User: The target is a phage tail protein from Chromobacterium.

Target sequence: MNQTVKLTSAITLNGVKTDTMTMREPTVGDQLSARKVAGADDGEYELHMFASVLGCAPSDLHQLTMFDYAELQKAWFRLVSRDESAGGEPR

Starting nanobody, numbered sequentially like the target: EVQLVESGGGQVETGGSLRLSCQASGSISSIFAMAWFRQRPGKEREFVATIFKVGGDTTYGSSVKGRFTISRDNAKSTVYLQMNSLKPEDTAVYYCYALLWFGNSWGQGTQVTVSS

Co-folded model of the target and the binder:
């Protein structure tokens, strides 16, 4: 199961401008690794979880506008709730 | 593990308002988002609204957008659903839902009845 997110503001990944990101389903390993690094910081935890399922570094996500970041959150909600209507419509 | 307790349901006339509450307890640090779903008589459960823990962005189902507002009080670990301009078709059992980073949790539901 994947969720694809179209960014309104392209970011640079490995020197390439990218305006589309795809989330895979998270695994138990993803959760454990992200929590281990982030500790009690929920924002850091979220960034690490997203980076893992997007296949990028957490610091790459610092380039996102808050609008595009919210689109990732909506995609995550649809992906893990398994309800395509949940989290609202993509923008 | 997260436990969810809804309150605030009841009967109200068409055009009226109600405010539902959902208090979360337990391992609340694992919550990614909190949401409301509803199940109308004879229908499948449907999405109503979501609020995300980080950033606090909100989303709404098309049938309730503009009439319902989701909000939170982090100090009380409580999420609210303000329902305005209620219609008979809003009659349903409303469920609080917590999406965890791993897993989810449902409340027991609270009945909302909107009379003509």

The structures are model-generated and the binding effects come from scoring their interfaces, so both are computed rather than measured.

Is changing the binder's threonine 50 to serine and tyrosine 97 to tryptophan bad news for binding?

Reply: Yes, predicted binding suffers badly. Both original residues rest against the target's Phe77, and the candidate has no reliable pose. Losing a methyl group and enlarging a ring may spoil that fit. The starting design remains the incumbent.

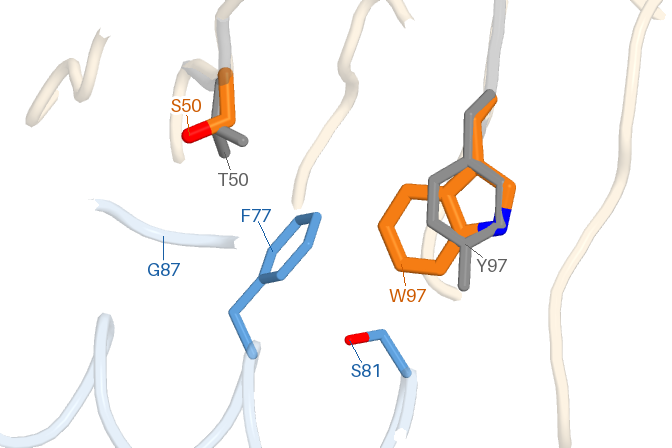
Threonine 50 to serine and tyrosine 97 to tryptophan, overlaid on the earlier pose near target Phe77, with old side chains gray, new ones orange and target residues blue. Only one of the repeated predictions is pictured each time, with dashes for its possible hydrogen bonds; the discussion ignores those that don't recur across predictions.

User: Would serine 29 to lysine, threonine 50 to tyrosine and lysine 53 to glutamate make the binder better?

Reply: Probably not; it looks far worse, with no dependable pose. Ser29 only grazes the target's Asp42, but Lys53 forms a salt bridge with it that glutamate could turn into repulsion. Tyrosine might also crowd target Phe77.

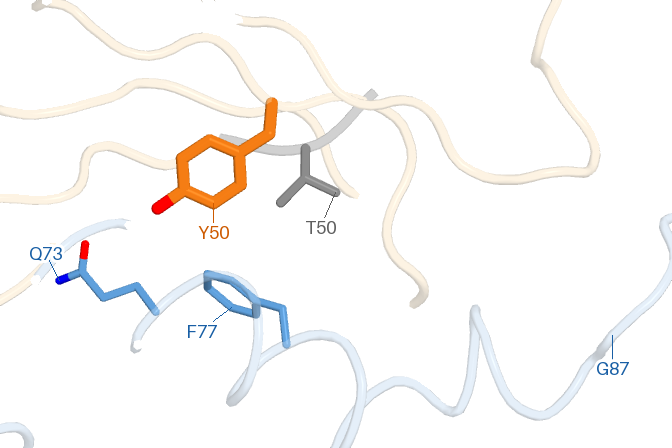
Threonine 50 to tyrosine, with target Gln73, Phe77 and Gly87.

User: Is binding better after valine 54 to arginine, leucine 99 to tryptophan and tryptophan 101 to methionine, or not?

Reply: Not. It is predicted to be much worse, and the placement is uncertain. In the incumbent, Val54 touches target Asp42 and Glu46, Leu99 touches Phe77 and Val80, and Trp101 spans Tyr45, Glu46, Met49, Phe50 and Trp76. Methionine probably cannot cover that broad patch, though any of the three substitutions could be responsible.

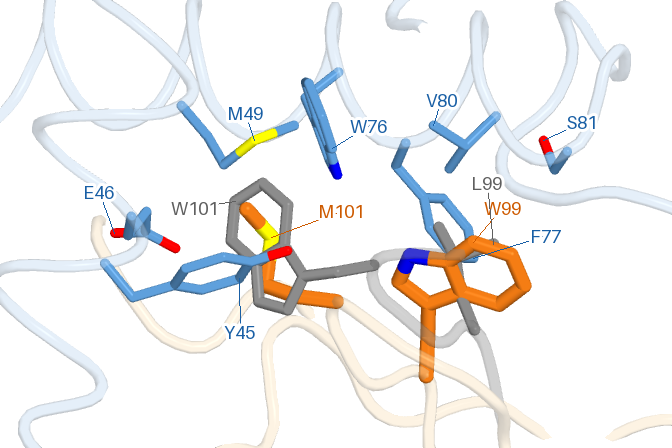
Tryptophan 101 to methionine and leucine 99 to tryptophan, with target Tyr45, Met49, Trp76 and Phe77.

User: True or false: with threonine 50 to valine, phenylalanine 52 to asparagine and leucine 99 to glycine, the candidate binds less tightly than the incumbent.

Reply: True, far less tightly by prediction, and no trustworthy pose emerges. All three original residues meet the target's Phe77, and Phe52 also lies against its Gln73 and Lys74. Asparagine and glycine plausibly strip away too much nonpolar surface.

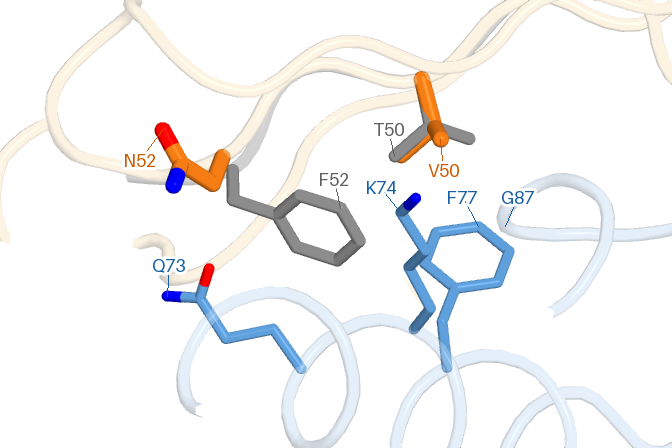
Phenylalanine 52 to asparagine and threonine 50 to valine, overlaid on the earlier pose near target Gln73, Lys74 and Phe77.

User: Imagine only methionine 34 to valine and aspartate 57 to proline. How would affinity compare with the incumbent's?

Reply: Predicted affinity is much lower, with no convincing pose. Met34 has no steady target contact, and Asp57 touches only target Ala70, so the contacts do not explain the drop.

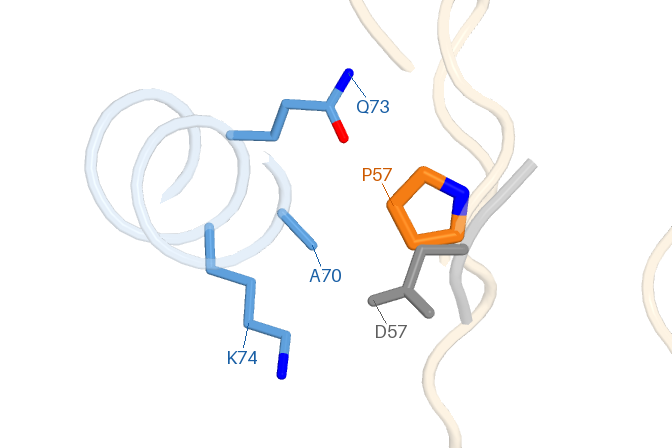
Aspartate 57 to proline, with target Ala70, Gln73 and Lys74.

User: Sort methionine 34 to valine, glycine 55 to phenylalanine and aspartate 57 to proline, together, as stronger, weaker or no change.

Reply: Stronger, by a large predicted margin. Gly55 has no steady contact, whereas Phe55 reaches from CDR2 onto the target's Met66 and Tyr69. Pro57 touches target Ala70 and now Gln73, while Val34 stays off the interface.

Only Phe55 separates this candidate from the previous one, so it makes the difference in this background, probably by burying additional hydrophobic surface. All three substitutions carry forward in the new incumbent.

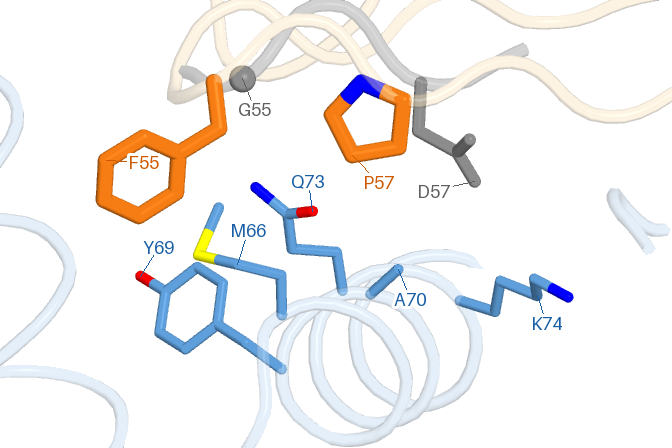
Aspartate 57 to proline and glycine 55 to phenylalanine, with target Met66, Tyr69, Ala70 and Gln73.

User: Are phenylalanine 55 to leucine and asparagine 104 to aspartate bad news?

Reply: No, the prediction is neutral. Leucine keeps the contacts with target Met66 and Tyr69, suggesting that this patch accepts hydrophobic bulk without a ring. Neither residue at 104 steadily touches the target. The incumbent stays.

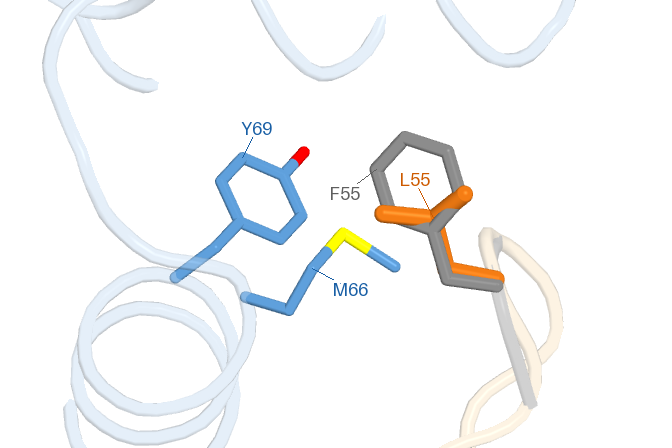
Phenylalanine 55 to leucine, with target Met66 and Tyr69.

User: Would phenylalanine 32 to isoleucine, proline 57 to asparagine and leucine 99 to serine improve the binder?

Reply: Probably not; it looks unchanged. Phe32 in CDR1 touches target Glu46, Phe50, Gln73, Trp76 and Phe77, while isoleucine keeps only Trp76. However, the pose shifts: Asn57 hydrogen-bonds to target Gln73, Ser99 trades target Val80 for Trp76, and the binder's Phe37 reaches target Phe77. These new contacts may offset the losses. The incumbent is retained.

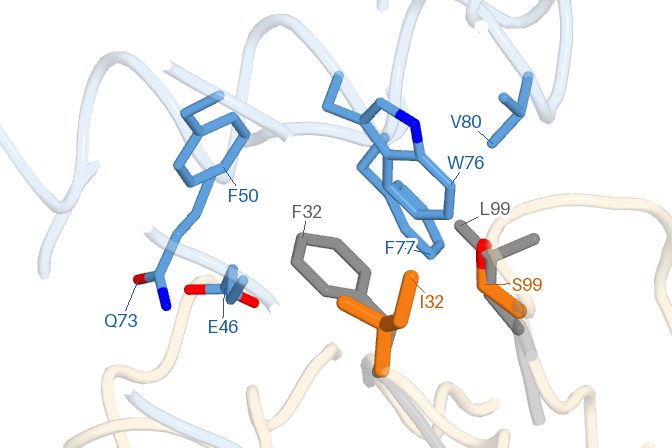
Phenylalanine 32 to isoleucine and leucine 99 to serine, with target Phe50, Trp76, Phe77 and Val80.

User: Is binding better or not after phenylalanine 52 to tyrosine and valine 54 to serine?

Reply: Not. It is modelled as worse. Tyr52 keeps the old contacts and adds a hydrogen bond to the backbone of target Gly87. Ser54 hydrogen-bonds to target Glu46 but loses valine's packing there and on Gly43. New hydrogen bonds must pay for displacing water, so they may not repay lost packing.

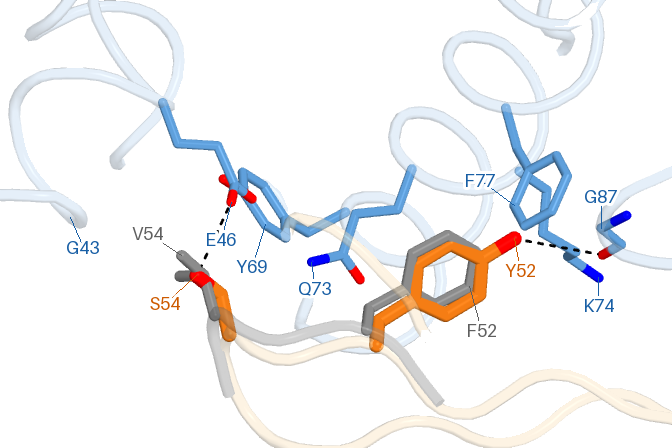
Phenylalanine 52 to tyrosine and valine 54 to serine, with target Gly43, Glu46, Phe77 and Gly87.

User: True or false: threonine 50 to serine, phenylalanine 55 to isoleucine and tyrosine 97 to valine together weaken binding.

Reply: True, the predicted loss is large and the pose unresolved. Two side chains against target Phe77 shrink, and isoleucine may fit target Met66 and Tyr69 less well than a ring. Positions 50 and 97 again change together, so their effects cannot be separated.

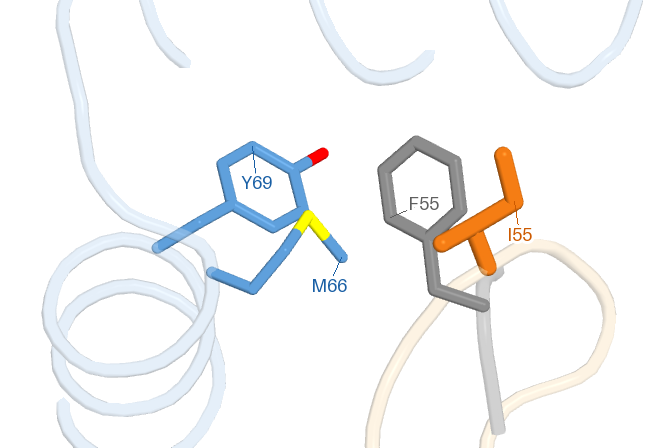
Phenylalanine 55 to isoleucine, with target Met66 and Tyr69.

User: Suppose the incumbent takes serine 29 to threonine, valine 54 to phenylalanine and asparagine 104 to aspartate. How does affinity compare?

Reply: Computed affinity is comparable. Phe54 keeps valine's contacts, including the backbone hydrogen bond to target Gln73, and adds target Tyr69. Thr29 still only brushes target Asp42, and Asp104 has no steady contact. There seems to be room for a larger hydrophobic residue at 54, but the incumbent stands.

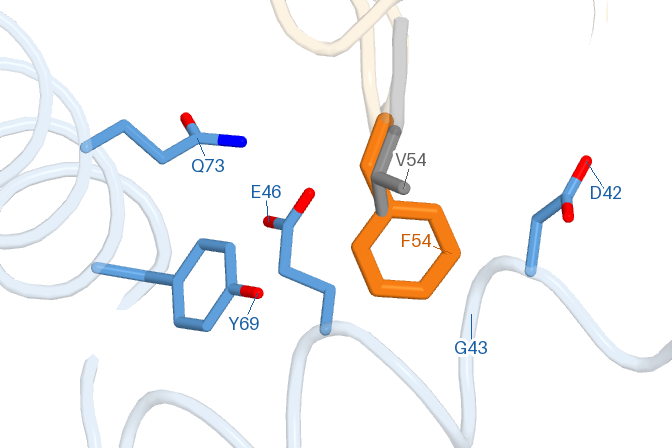
Valine 54 to phenylalanine, with target Gly43, Glu46, Tyr69 and Gln73.

User: Where do phenylalanine 32 to tyrosine and lysine 53 to proline belong: stronger, weaker or no change?

Reply: Weaker, and greatly so in the prediction. Proline loses the salt bridge to target Asp42. Tyr32 hydrogen-bonds to target Glu46 but leaves Phe50, Gln73 and Phe77. The pose shifts, and the binder's Trp101 loses target Met49. Either substitution could drive this.

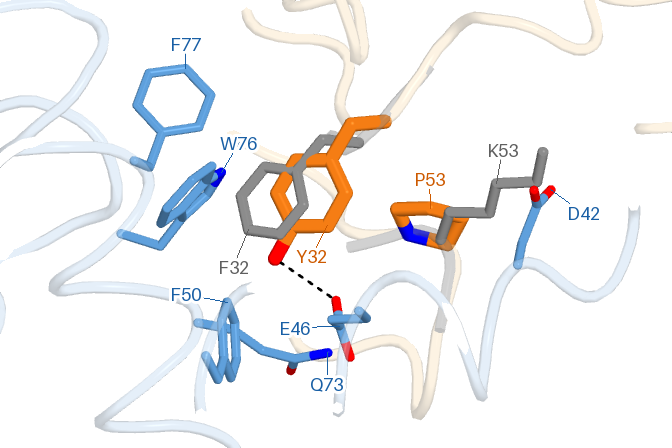
Phenylalanine 32 to tyrosine and lysine 53 to proline, with target Asp42, Glu46, Phe50 and Trp76.

User: Is it bad news to change valine 54 to isoleucine and phenylalanine 55 to tyrosine?

Reply: No, good news: predicted binding rises. Ile54 adds packing against target Asp42 while keeping Gly43, Glu46 and the backbone hydrogen bond to Gln73. Tyr55 still lies on target Met66 and Tyr69. A slightly larger side chain at 54 may fill the space better, though neither substitution is isolated. Both enter the new incumbent.

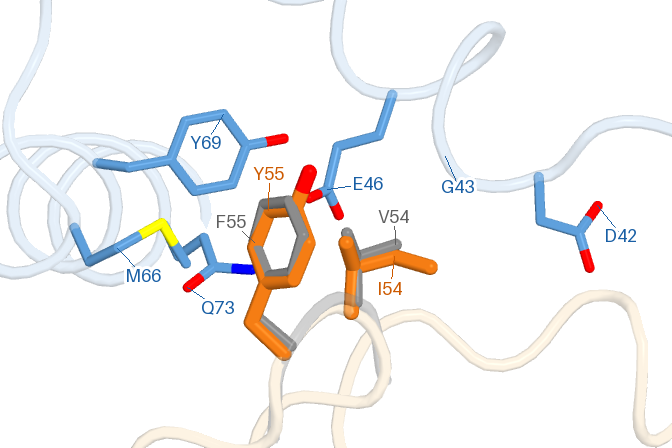
Valine 54 to isoleucine and phenylalanine 55 to tyrosine, with target Asp42, Glu46, Met66 and Tyr69.

User: Would phenylalanine 32 to serine and phenylalanine 102 to tyrosine make it better?

Reply: Probably not; it looks worse. Ser32 retains none of the ring's contacts. Phe102 in CDR3 lies against target Gln31 and Met49, whereas tyrosine only skims Gln31. The binder's Trp101 also loses target Met49 and Trp76, suggesting that these aromatic residues support one another.

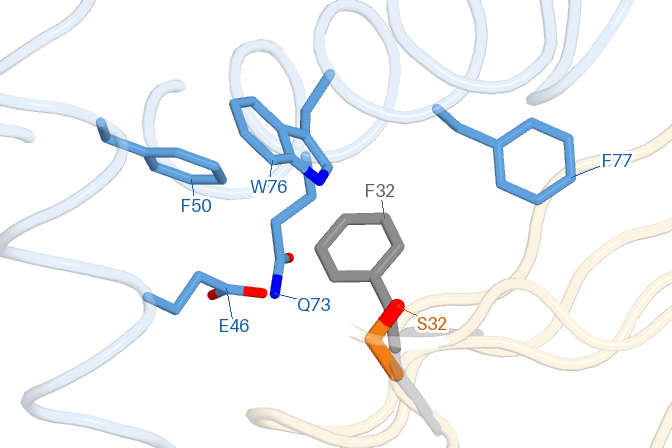
Phenylalanine 32 to serine, with target Glu46, Phe50, Trp76 and Phe77.

User: After isoleucine 54 to glutamate and leucine 99 to serine, is binding better or not?

Reply: Not. It is predicted to be far worse, without a credible pose. Glutamate would bring negative charge beside the target's Asp42 and Glu46, making repulsion a likely cause. Serine also removes leucine's bulk from target Phe77 and Val80, although an earlier combination tolerates that.

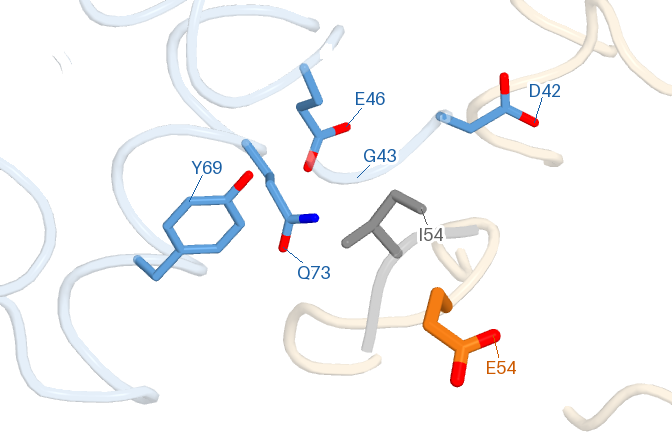
Isoleucine 54 to glutamate, overlaid on the earlier pose near target Asp42, Gly43 and Glu46.

User: True or false: a candidate with proline 57 to valine, phenylalanine 102 to proline and asparagine 104 to threonine binds less tightly.

Reply: True, it is expected to bind less tightly. Val57 keeps target Ala70 but loses Gln73, Pro102 keeps target Gln31 but loses Met49, and Thr104 only grazes target Val80. Contacts elsewhere are both gained and lost. Thinner packing and a proline constraining CDR3 could each contribute.

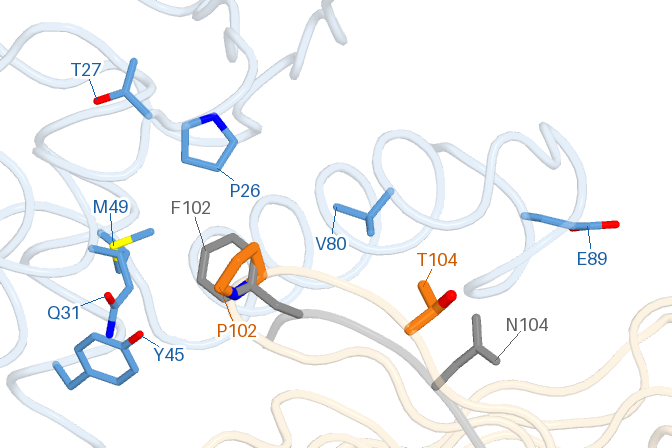
Phenylalanine 102 to proline and asparagine 104 to threonine, with target Gln31, Met49 and Val80.

User: Picture the incumbent with phenylalanine 32 to leucine, tyrosine 55 to lysine and proline 57 to glutamate. What happens to affinity?

Reply: Modelled affinity falls sharply, and no pose is reliable. Charges replace the residues lying on target Met66, Tyr69 and Ala70, a largely nonpolar surface that probably suits them poorly. Leucine may also cover less around target Phe50 and Trp76.

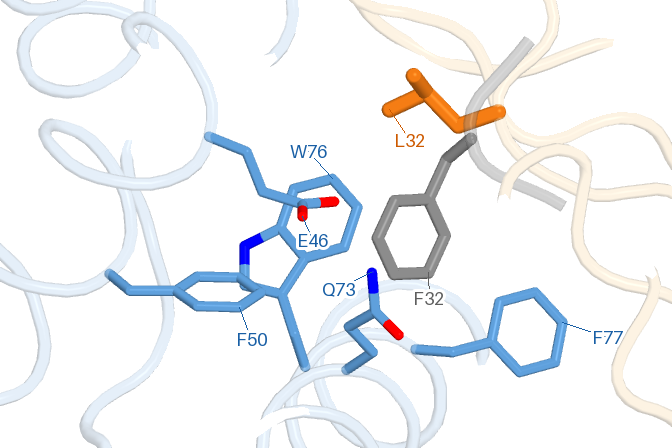
Phenylalanine 32 to leucine, with target Phe50, Trp76 and Phe77.

User: Which bin takes isoleucine 54 to asparagine with leucine 99 to isoleucine: stronger, weaker or no change?

Reply: Weaker, by a wide computed margin. Asn54 hydrogen-bonds to target Glu46 but loses Asp42 and Gly43, echoing serine's exchange of packing for a polar bond. Ile99 loses target Val80, and the binder's Ala35 and Tyr97 come off target Phe77. Both sites appear to loosen.

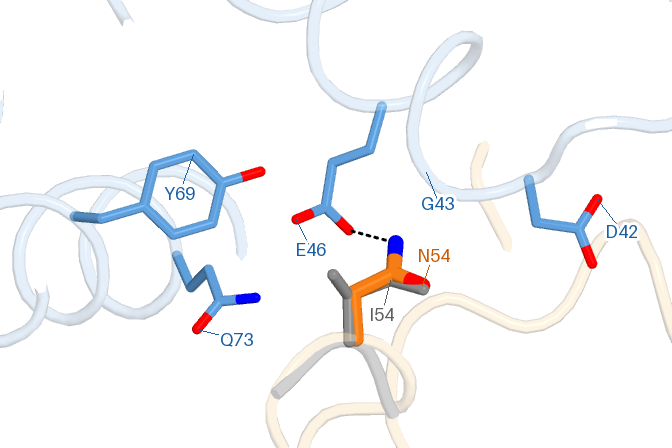
Isoleucine 54 to asparagine, with target Asp42, Gly43, Glu46 and Gln73.

User: Which design is best overall?

Reply: The incumbent, which carries methionine 34 to valine, valine 54 to isoleucine, glycine 55 to tyrosine and aspartate 57 to proline. It is predicted to bind far better than the start, with a confidently modelled interface.

Final sequence: EVQLVESGGGQVETGGSLRLSCQASGSISSIFAVAWFRQRPGKEREFVATIFKIYGPTTYGSSVKGRFTISRDNAKSTVYLQMNSLKPEDTAVYYCYALLWFGNSWGQGTQVTVSS

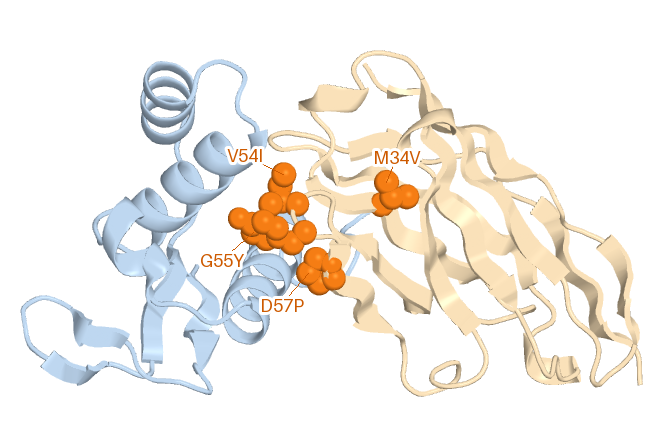
The whole final complex, with the target pale blue, the binder pale orange and side chains that differ from the start as orange spheres.

User: What does this target want from a binder?

Reply: The predictions favor broad hydrophobic coverage of its helices. The clearest gain comes from binder position 55 reaching target Met66 and Tyr69, where phenylalanine, tyrosine and leucine all appear suitable. Beside it, they favor nonpolar isoleucine at 54, with its backbone bonded to target Gln73, and Lys53 paired with target Asp42.

They also favor keeping the binder's Thr50, Phe52, Tyr97 and Leu99 around target Phe77, and its aromatic Phe32, Trp101 and Phe102 across the patch containing target Met49 and Trp76. Positions 32 and 99 can shrink without predicted cost in one shifted pose.

The predictions argue against negative charge near target Asp42 and Glu46, charges on the nonpolar patches, and trading packing for hydrogen bonds at 54. Because every candidate combines substitutions, most of these preferences remain inferences.